# Interface mutations in a nanobody designed against YhbY

The target was the ribosome assembly RNA-binding protein YhbY from a Myxococcales bacterium.

Target sequence: MARPAAKKKPLEPLTGRQRKHLRGLGHHVEPIVQIGHQGLTDAVAKAVDEALEHHELIKVKVGKNAPDPDRPAIADQLKDRLRCHVVQTMGRVITLYREASDEERRTITLPAVRPDEPEEEE

Starting nanobody, numbered sequentially along the chain: QVQLVESGGGLVQPGGSLRLSCAASGSISNIYLMGWYRQAPGEQRESVASMTIIRLAKYADSVKGRFTISRDNAKNTVALQMNSLKPEDTAVYYCHAEQFADNKHYDYWGQGTQVTVSS

Backbone model:
């Protein structure tokens, strides 16, 4: 399969400090998008994209009736399709982060990247 | 649906303080943002302050250092402490909320409360 023509490259991977910061910020956040029995449809992806643009740090719940509850596959699809970061996968809940394109909507400031800090695996 | 009820407006002298409060009721799950807008006569409604469910606040430049927004996520209430009030802060203040429900985004507005800063 030919790679689609890329518009923009993905953001740099999150550092361990950045990931920890985001996990702390989102600790009490409830999921705001549900993935149901039809899976990651275009409508669901659009809902996640809109939620990320409005709120930057969100949680998505994969319902028990979703096709194959393999969280890594769904998280990878979200990451690739929406050009966002997977902060954490815990049970059926996936935490996502993406900086809003509209500067007026940006509220989250990530810790600075240290030159020698290794990237953590997502 | 979500209903927003404001309180705390009134008349105050320059340099004074007021505290606005807003409570959300109804179908209040996933209210991700709460905040305040204001509108003076003949002006467009403008954002004053907002706070996300993760307690990150934004303020209009004209109110930074004077106004403080706070939010109680358990009760879905938001408050605006307004200190060092100036005549240019005179406006109707509206509570605003953003909710994500059924994979859709919704905006809600209160009916407004008048704040008048005058000698």
């Amino acid at each position: 399969m030919a790679r689609p023509a890329a518009k923009k490259k993905p953001l740099e991977p999150l550092t361990g400090r950045q990931r920890k910061h985001l996990r702390g910020l989102g600790h009490h956040v409830e999921p705001i998008v549900q993935i149901g029995h039809q899976g990651l449809t275009d409508a669901v992806a659009k809902a996640v994209d809109e939620a990320l643009e409005h709120h930057e740090l969100i949680k998505v719940k994969v319902g028990k009736n979703a096709p194959d509850p393999d969280r890594p596959a769904i998280a990878d699809q979200l990451k690739d399709r929406l050009r966002c970061h997977v902060v954490q996968t815990m049970g059926r809940v996936i935490t996502l982060y993406r900086e809003a394109s509209d500067e007026e909507r940006r509220t989250i400031t990530l810790p600075a990247v240290r030159p020698d800090e290794p990237e953590e695996e997502e | 649906q979500v209903q927003l009820v404001e309180s705390g407006g009134g008349l105050v002298q320059p340099g004074g303080s007021l505290r606005l409060s807003c409570a959300a009721s109804g179908s209040i799950s996933n209210i991700y943002l709460m905040g305040w807008y204001r509108q003076a006569p003949g002006e467009q409604r403008e954002s004053v302050a907002s706070m996300t469910i993760i307690r990150l606040a934004k303020y209009a430049d004209s109110v930074k250092g004077r106004f403080t927004i706070s939010r109680d996520n358990a009760k879905n209430t938001v408050a605006l402490q307004m200190n060092s009030l100036k005549p240019e802060d005179t406006a109707v203040y509206y509570c605003h909320a953003e909710q994500f429900a059924d994979n859709k985004h919704y905006d809600y507005w209160g009916q407004g409360t008048q704040v008048t800063v005058s000698s």

All structures and binding effects described here were computed, and none was measured.

## CDR1 and the target surface around V29 and I32

The first mutant carried Y32W in CDR1, where the tyrosine lay against target V29, I32 and H55 and hydrogen-bonded to the backbone of target L57. Introducing Y32W left the predicted affinity about the same, and the starting design remained the parent. Tryptophan kept the packing and added target L57 and I58, but lost the hydrogen bond, so the two effects may have cancelled.

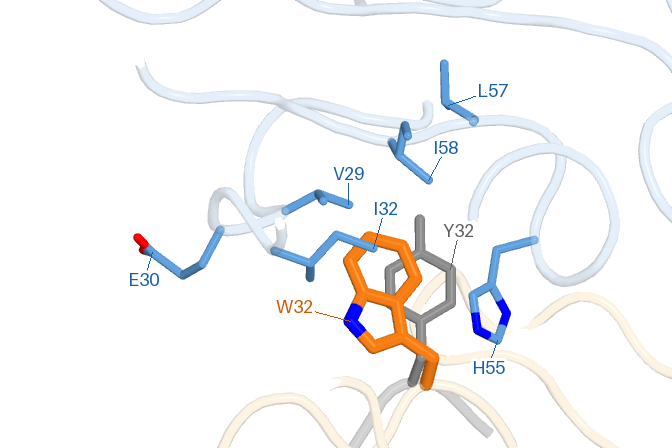
Y32W, with the old side chain in gray, the new one in orange, and target residues including V29, I32, H55 and L57 in blue. The close-ups each come from a single predicted structure, whose polar contacts are dashed; the text follows the consensus of the predictions, so the two can differ.

Y32H placed a smaller ring at the same site beside target V29, I32 and H55. Bearing this substitution, the binder was predicted to bind with essentially unchanged strength, and tyrosine was retained. Histidine touched only target I32 and H55. New contacts elsewhere, from binder K58 to the target E103 backbone and from binder F100 to target H54, possibly compensated.

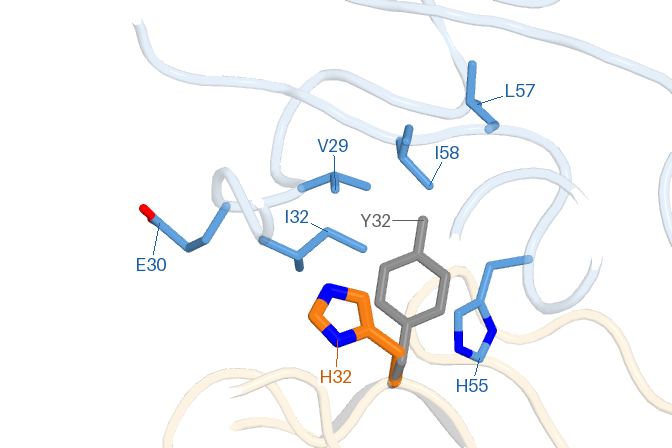
Y32H beside target V29, I32, H55 and L57.

N30Q lengthened a CDR1 side chain that had rested against target I32. The predicted binding verdict was strongly favorable, and this mutant became the parent. Glutamine hydrogen-bonded to the backbone of target H28 and E30 and packed against target V29 and E30. Binder Y32 also gained a bond to the target E30 backbone, and binder F100 met target H54. The extra methylene probably brought the amide within reach of the target loop's main chain.

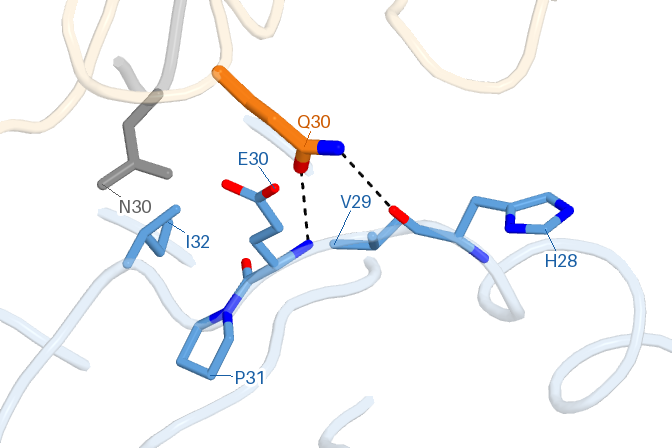
N30Q with the target loop from H28 to I32.

Q30Y replaced the amide that bonded to target H28 and E30 with an aromatic ring. Introducing it lowered the predicted affinity, so glutamine stayed. Tyrosine contacted only target I32, while binder Y32 lost touch with target V29 and binder I54 with target I108. Ring packing was apparently a poor substitute for the backbone hydrogen bonds.

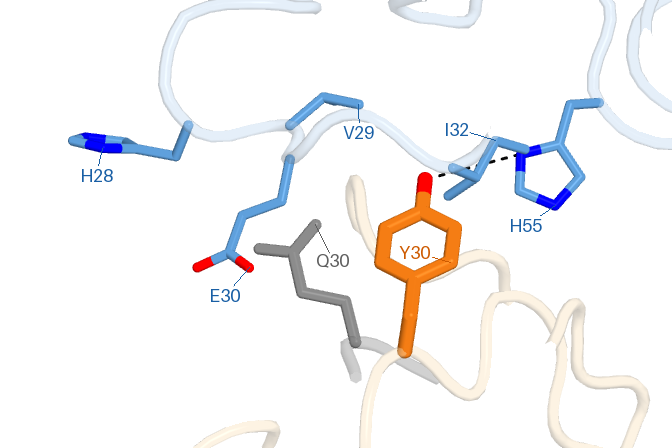
Q30Y near target H28, V29, E30 and I32.

## CDR2 and CDR1 against the target loops

In CDR2, L56A shortened a leucine that lay against target T107 and I108. With this substitution, the modelled binder bound about as strongly as the parent, which was kept. Alanine still touched target T107, and binder E98 gained a hydrogen bond to target H54. Either the leucine's contact with target I108 contributed little, or the new bond offset its loss.

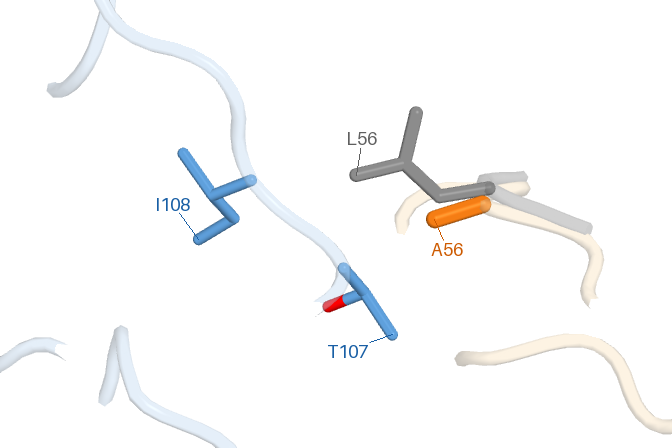
L56A beside target T107 and I108.

Y32R introduced a positive charge where the parent's tyrosine contacted target V29, I32 and H55 and bonded to the target E30 backbone. The computed verdict was strongly unfavorable, and the mutation was dropped. No reliable binding geometry emerged. A flexible, charged side chain may be ill suited to this partly nonpolar patch, which had accommodated aromatic rings of different sizes.

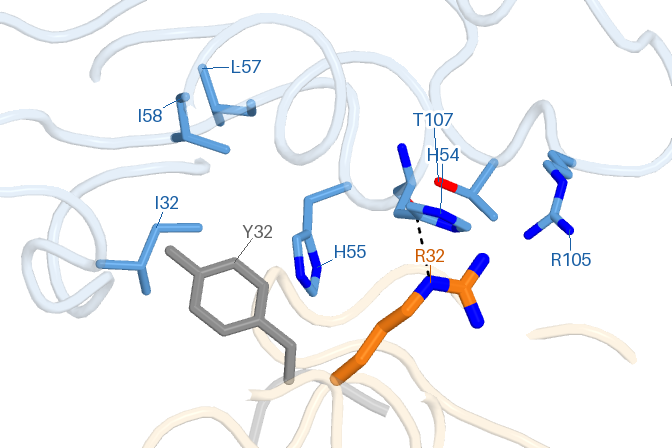
Y32R with target I32, H54, H55, L57 and I58.

I53V removed a methyl group from a CDR2 residue that only grazed target V29. Introducing I53V roughly preserved the predicted affinity, and the parent was unchanged. Valine made the same marginal contact, consistent with a peripheral position. Binder E98 again gained a hydrogen bond to target H54, without evident benefit.

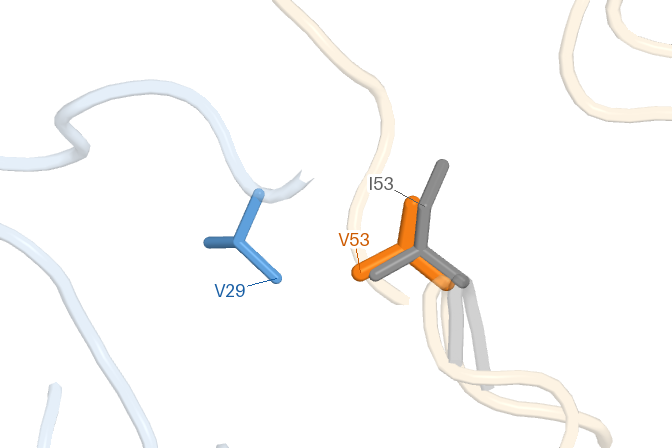
I53V next to target V29.

Q30D put a shorter, acidic residue in place of the glutamine bonded to the backbone of target H28 and E30. Bearing Q30D, the binder was predicted to bind far less strongly, and glutamine was retained. The mutant could not be placed on the target with confidence. Aspartate cannot donate side-chain hydrogen bonds to backbone carbonyls, and it may also have been repelled by target E30.

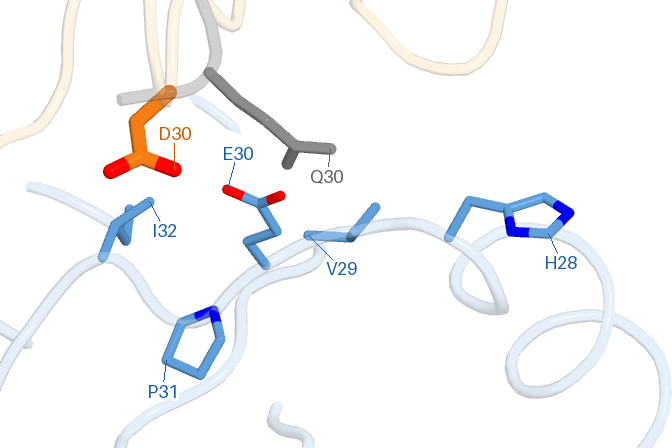
Q30D, superimposed on the parent's pose, with target H28 to I32.

Y32W was next made in the parent containing Q30, whose tyrosine touched target V29, I32 and H55 and bonded to the target E30 backbone. The predicted verdict was favorable, and W32 was carried forward. Tryptophan itself contacted only target V29 and H55. Binder K58 traded packing against target E104 for a bond to its backbone, binder F100 and N103 reached target A47, and F100 left target H54 and H55. These mixed changes did not clearly explain the gain, but the earlier neutral result suggested that the benefit of tryptophan depended on binder Q30.

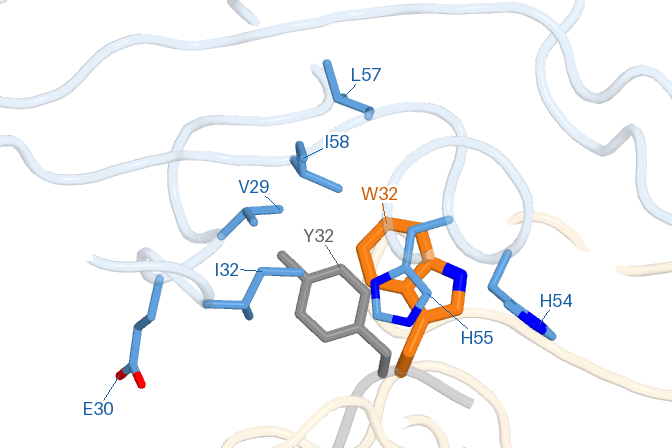
Y32W among target V29, E30, I32 and H55.

## CDR3, the target helix and the flanking contacts

One mutant combined I31L, T52N and F100W. Binder I31 in CDR1 had no persistent target contact, T52 in CDR2 touched target T107, and F100 in CDR3 lay against target I32 and the helix residues A47, E50 and A51. Introducing the three mutations lowered the predicted affinity, and the set was not adopted. L31 still made no lasting contact, N52 hydrogen-bonded to target T107, and W100 exchanged target A47 for packing and a hydrogen bond with target H55. Binder E98 lost a salt bridge to target R105, and binder N103 lost target A47. These losses may have outweighed the gains, although no single mutation could be blamed.

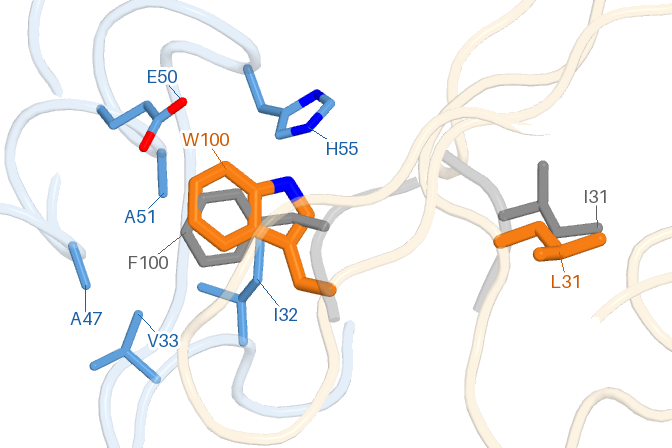
F100W and I31L, with target I32, A47, E50, A51 and H55.

Q30T, L56Y and K58L were made together. In the parent, Q30 bonded to the backbone of target H28 and E30, L56 contacted target T107 and I108, and K58 bonded to the backbone of target E104 and R106 while touching T107. Bearing these substitutions, the binder was expected to bind much less strongly, and none was kept. The modelled complex was too uncertain to assign contacts. Removing long hydrogen-bond donors from both CDR1 and CDR2 was a plausible cause, but the bulkier Y56 could also have contributed.

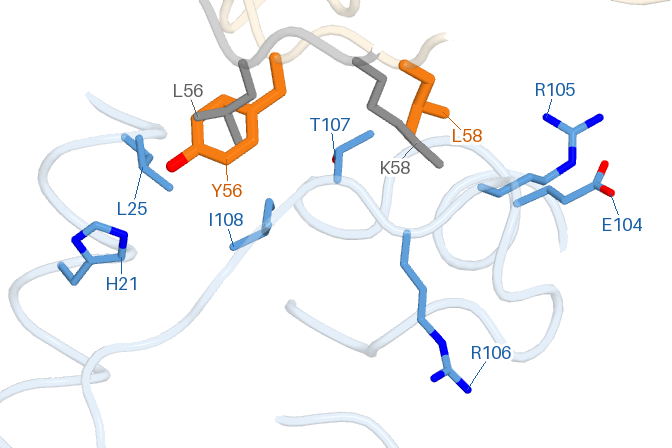
K58L and L56Y near target L25 and E104 to I108.

Another mutant combined T52N and F100W with H105R. Binder T52 had touched target T107, F100 had covered target I32, A47, E50 and A51, and H105 in CDR3 had rested on target H54. The computed verdict was favorable, and all three mutations entered the parent. N52 hydrogen-bonded to target T107, W100 packed against target I32, E50 and A51, and binder R105 formed a salt bridge with target E50 while still touching H54. In CDR1, W32 added target I32 and I58, and Q30 shifted its backbone bonding from target H28 and E30 to P31. The salt bridge was a plausible source of the gain. However, the earlier mutant with T52N and F100W also carried I31L, so the effect of arginine was not isolated.

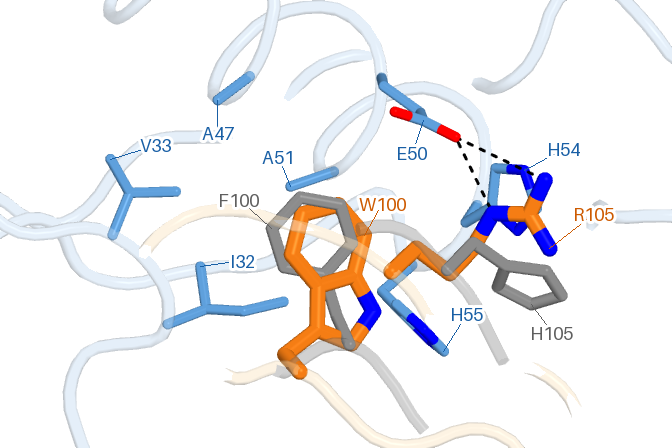
F100W and H105R with target I32, E50, A51 and H54.

N103H altered a CDR3 asparagine that touched V33 and bonded to the backbone of Q34, both in a target strand. Introducing N103H reduced the predicted affinity, and asparagine was retained. Histidine preserved both interactions and added target A47, while binder W100 gained contacts with target H54 and H55. The contacts therefore did not explain the decline.

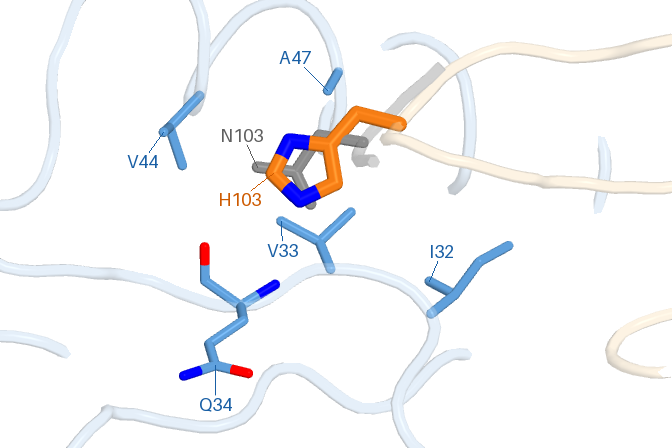
N103H beside target V33, Q34 and A47.

E98D shortened a CDR3 glutamate that hydrogen-bonded to target H54 and H55. Bearing E98D, the binder was predicted to bind less strongly, so glutamate stayed. Aspartate scarcely reached either histidine, suggesting that the carboxylate needed the longer side chain. Binder Q30 moved from target P31 back to the H28 and E30 backbone, which evidently did not compensate.

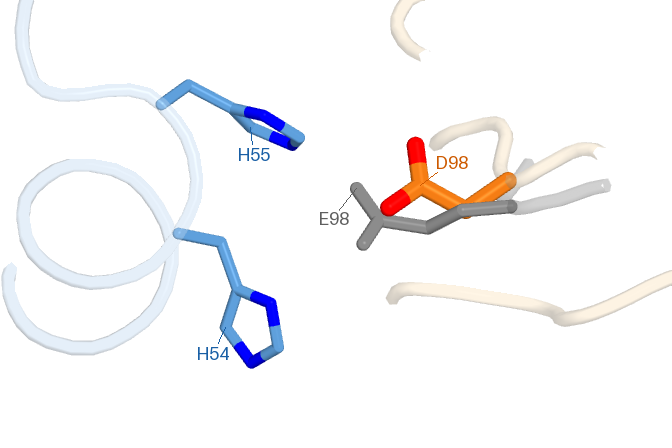
E98D with target H54 and H55.

N52Y, L56N and R105Q were combined. In the parent, N52 bonded to target T107, L56 lay against target T107 and I108, and R105 paired with target E50 and touched H54. The predicted verdict was strongly unfavorable, and the parent was kept. Y52 bonded to the target H54 backbone and contacted target H55 and T107, N56 bonded to target T107, and Q105 bonded to target H54. Binder K58 moved its backbone bond from target R106 to E104. The new polar contacts may not have repaid the loss of the salt bridge and of leucine's packing against target I108, but the three effects could not be separated.

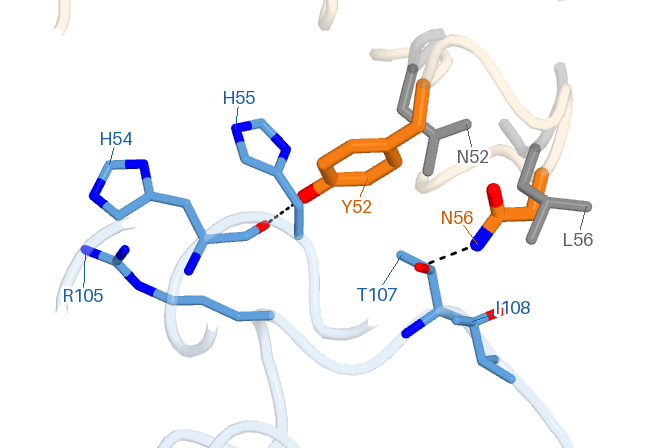
N52Y and L56N near target H54, H55, T107 and I108.

## The interface as a whole

The best design carried N30Q, Y32W, T52N, F100W and H105R. It was predicted to bind far more strongly than the starting nanobody, and its interface was modelled with confidence.

Final sequence: QVQLVESGGGLVQPGGSLRLSCAASGSISQIWLMGWYRQAPGEQRESVASMNIIRLAKYADSVKGRFTISRDNAKNTVALQMNSLKPEDTAVYYCHAEQWADNKRYDYWGQGTQVTVSS

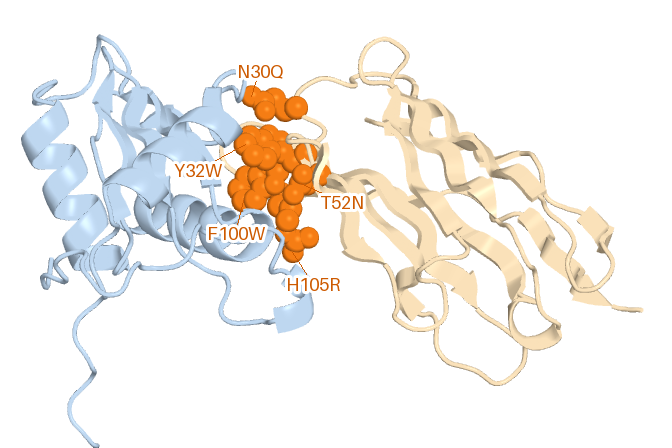
The final complex, with the target in pale blue, the binder in pale orange, and side chains that differ from the start as orange spheres.

In CDR1, the predictions favored glutamine at position 30, whose amide could reach the backbone of the target loop from H28 to P31. They also favored an aromatic ring at binder position 32 against target V29, I32 and H55, preferably tryptophan once Q30 was present. In CDR3, they favored glutamate at 98 to reach target H54 and H55, and asparagine at 103 against the target strand. Binder N52, W100 and R105 were favored as a set, supplying a hydrogen bond to target T107, a broad ring over target I32 and A51, and a positive charge opposite target E50. Binder K58 bonded to the target backbone but was never varied alone, whereas positions 53 and 56 tolerated smaller nonpolar residues.

The predictions argued against aspartate or tyrosine at binder position 30, arginine at 32, aspartate at 98 and histidine at 103. Overall, they favored polar groups of suitable length and charge around the aromatic contacts, and additional contacts alone did not ensure a gain.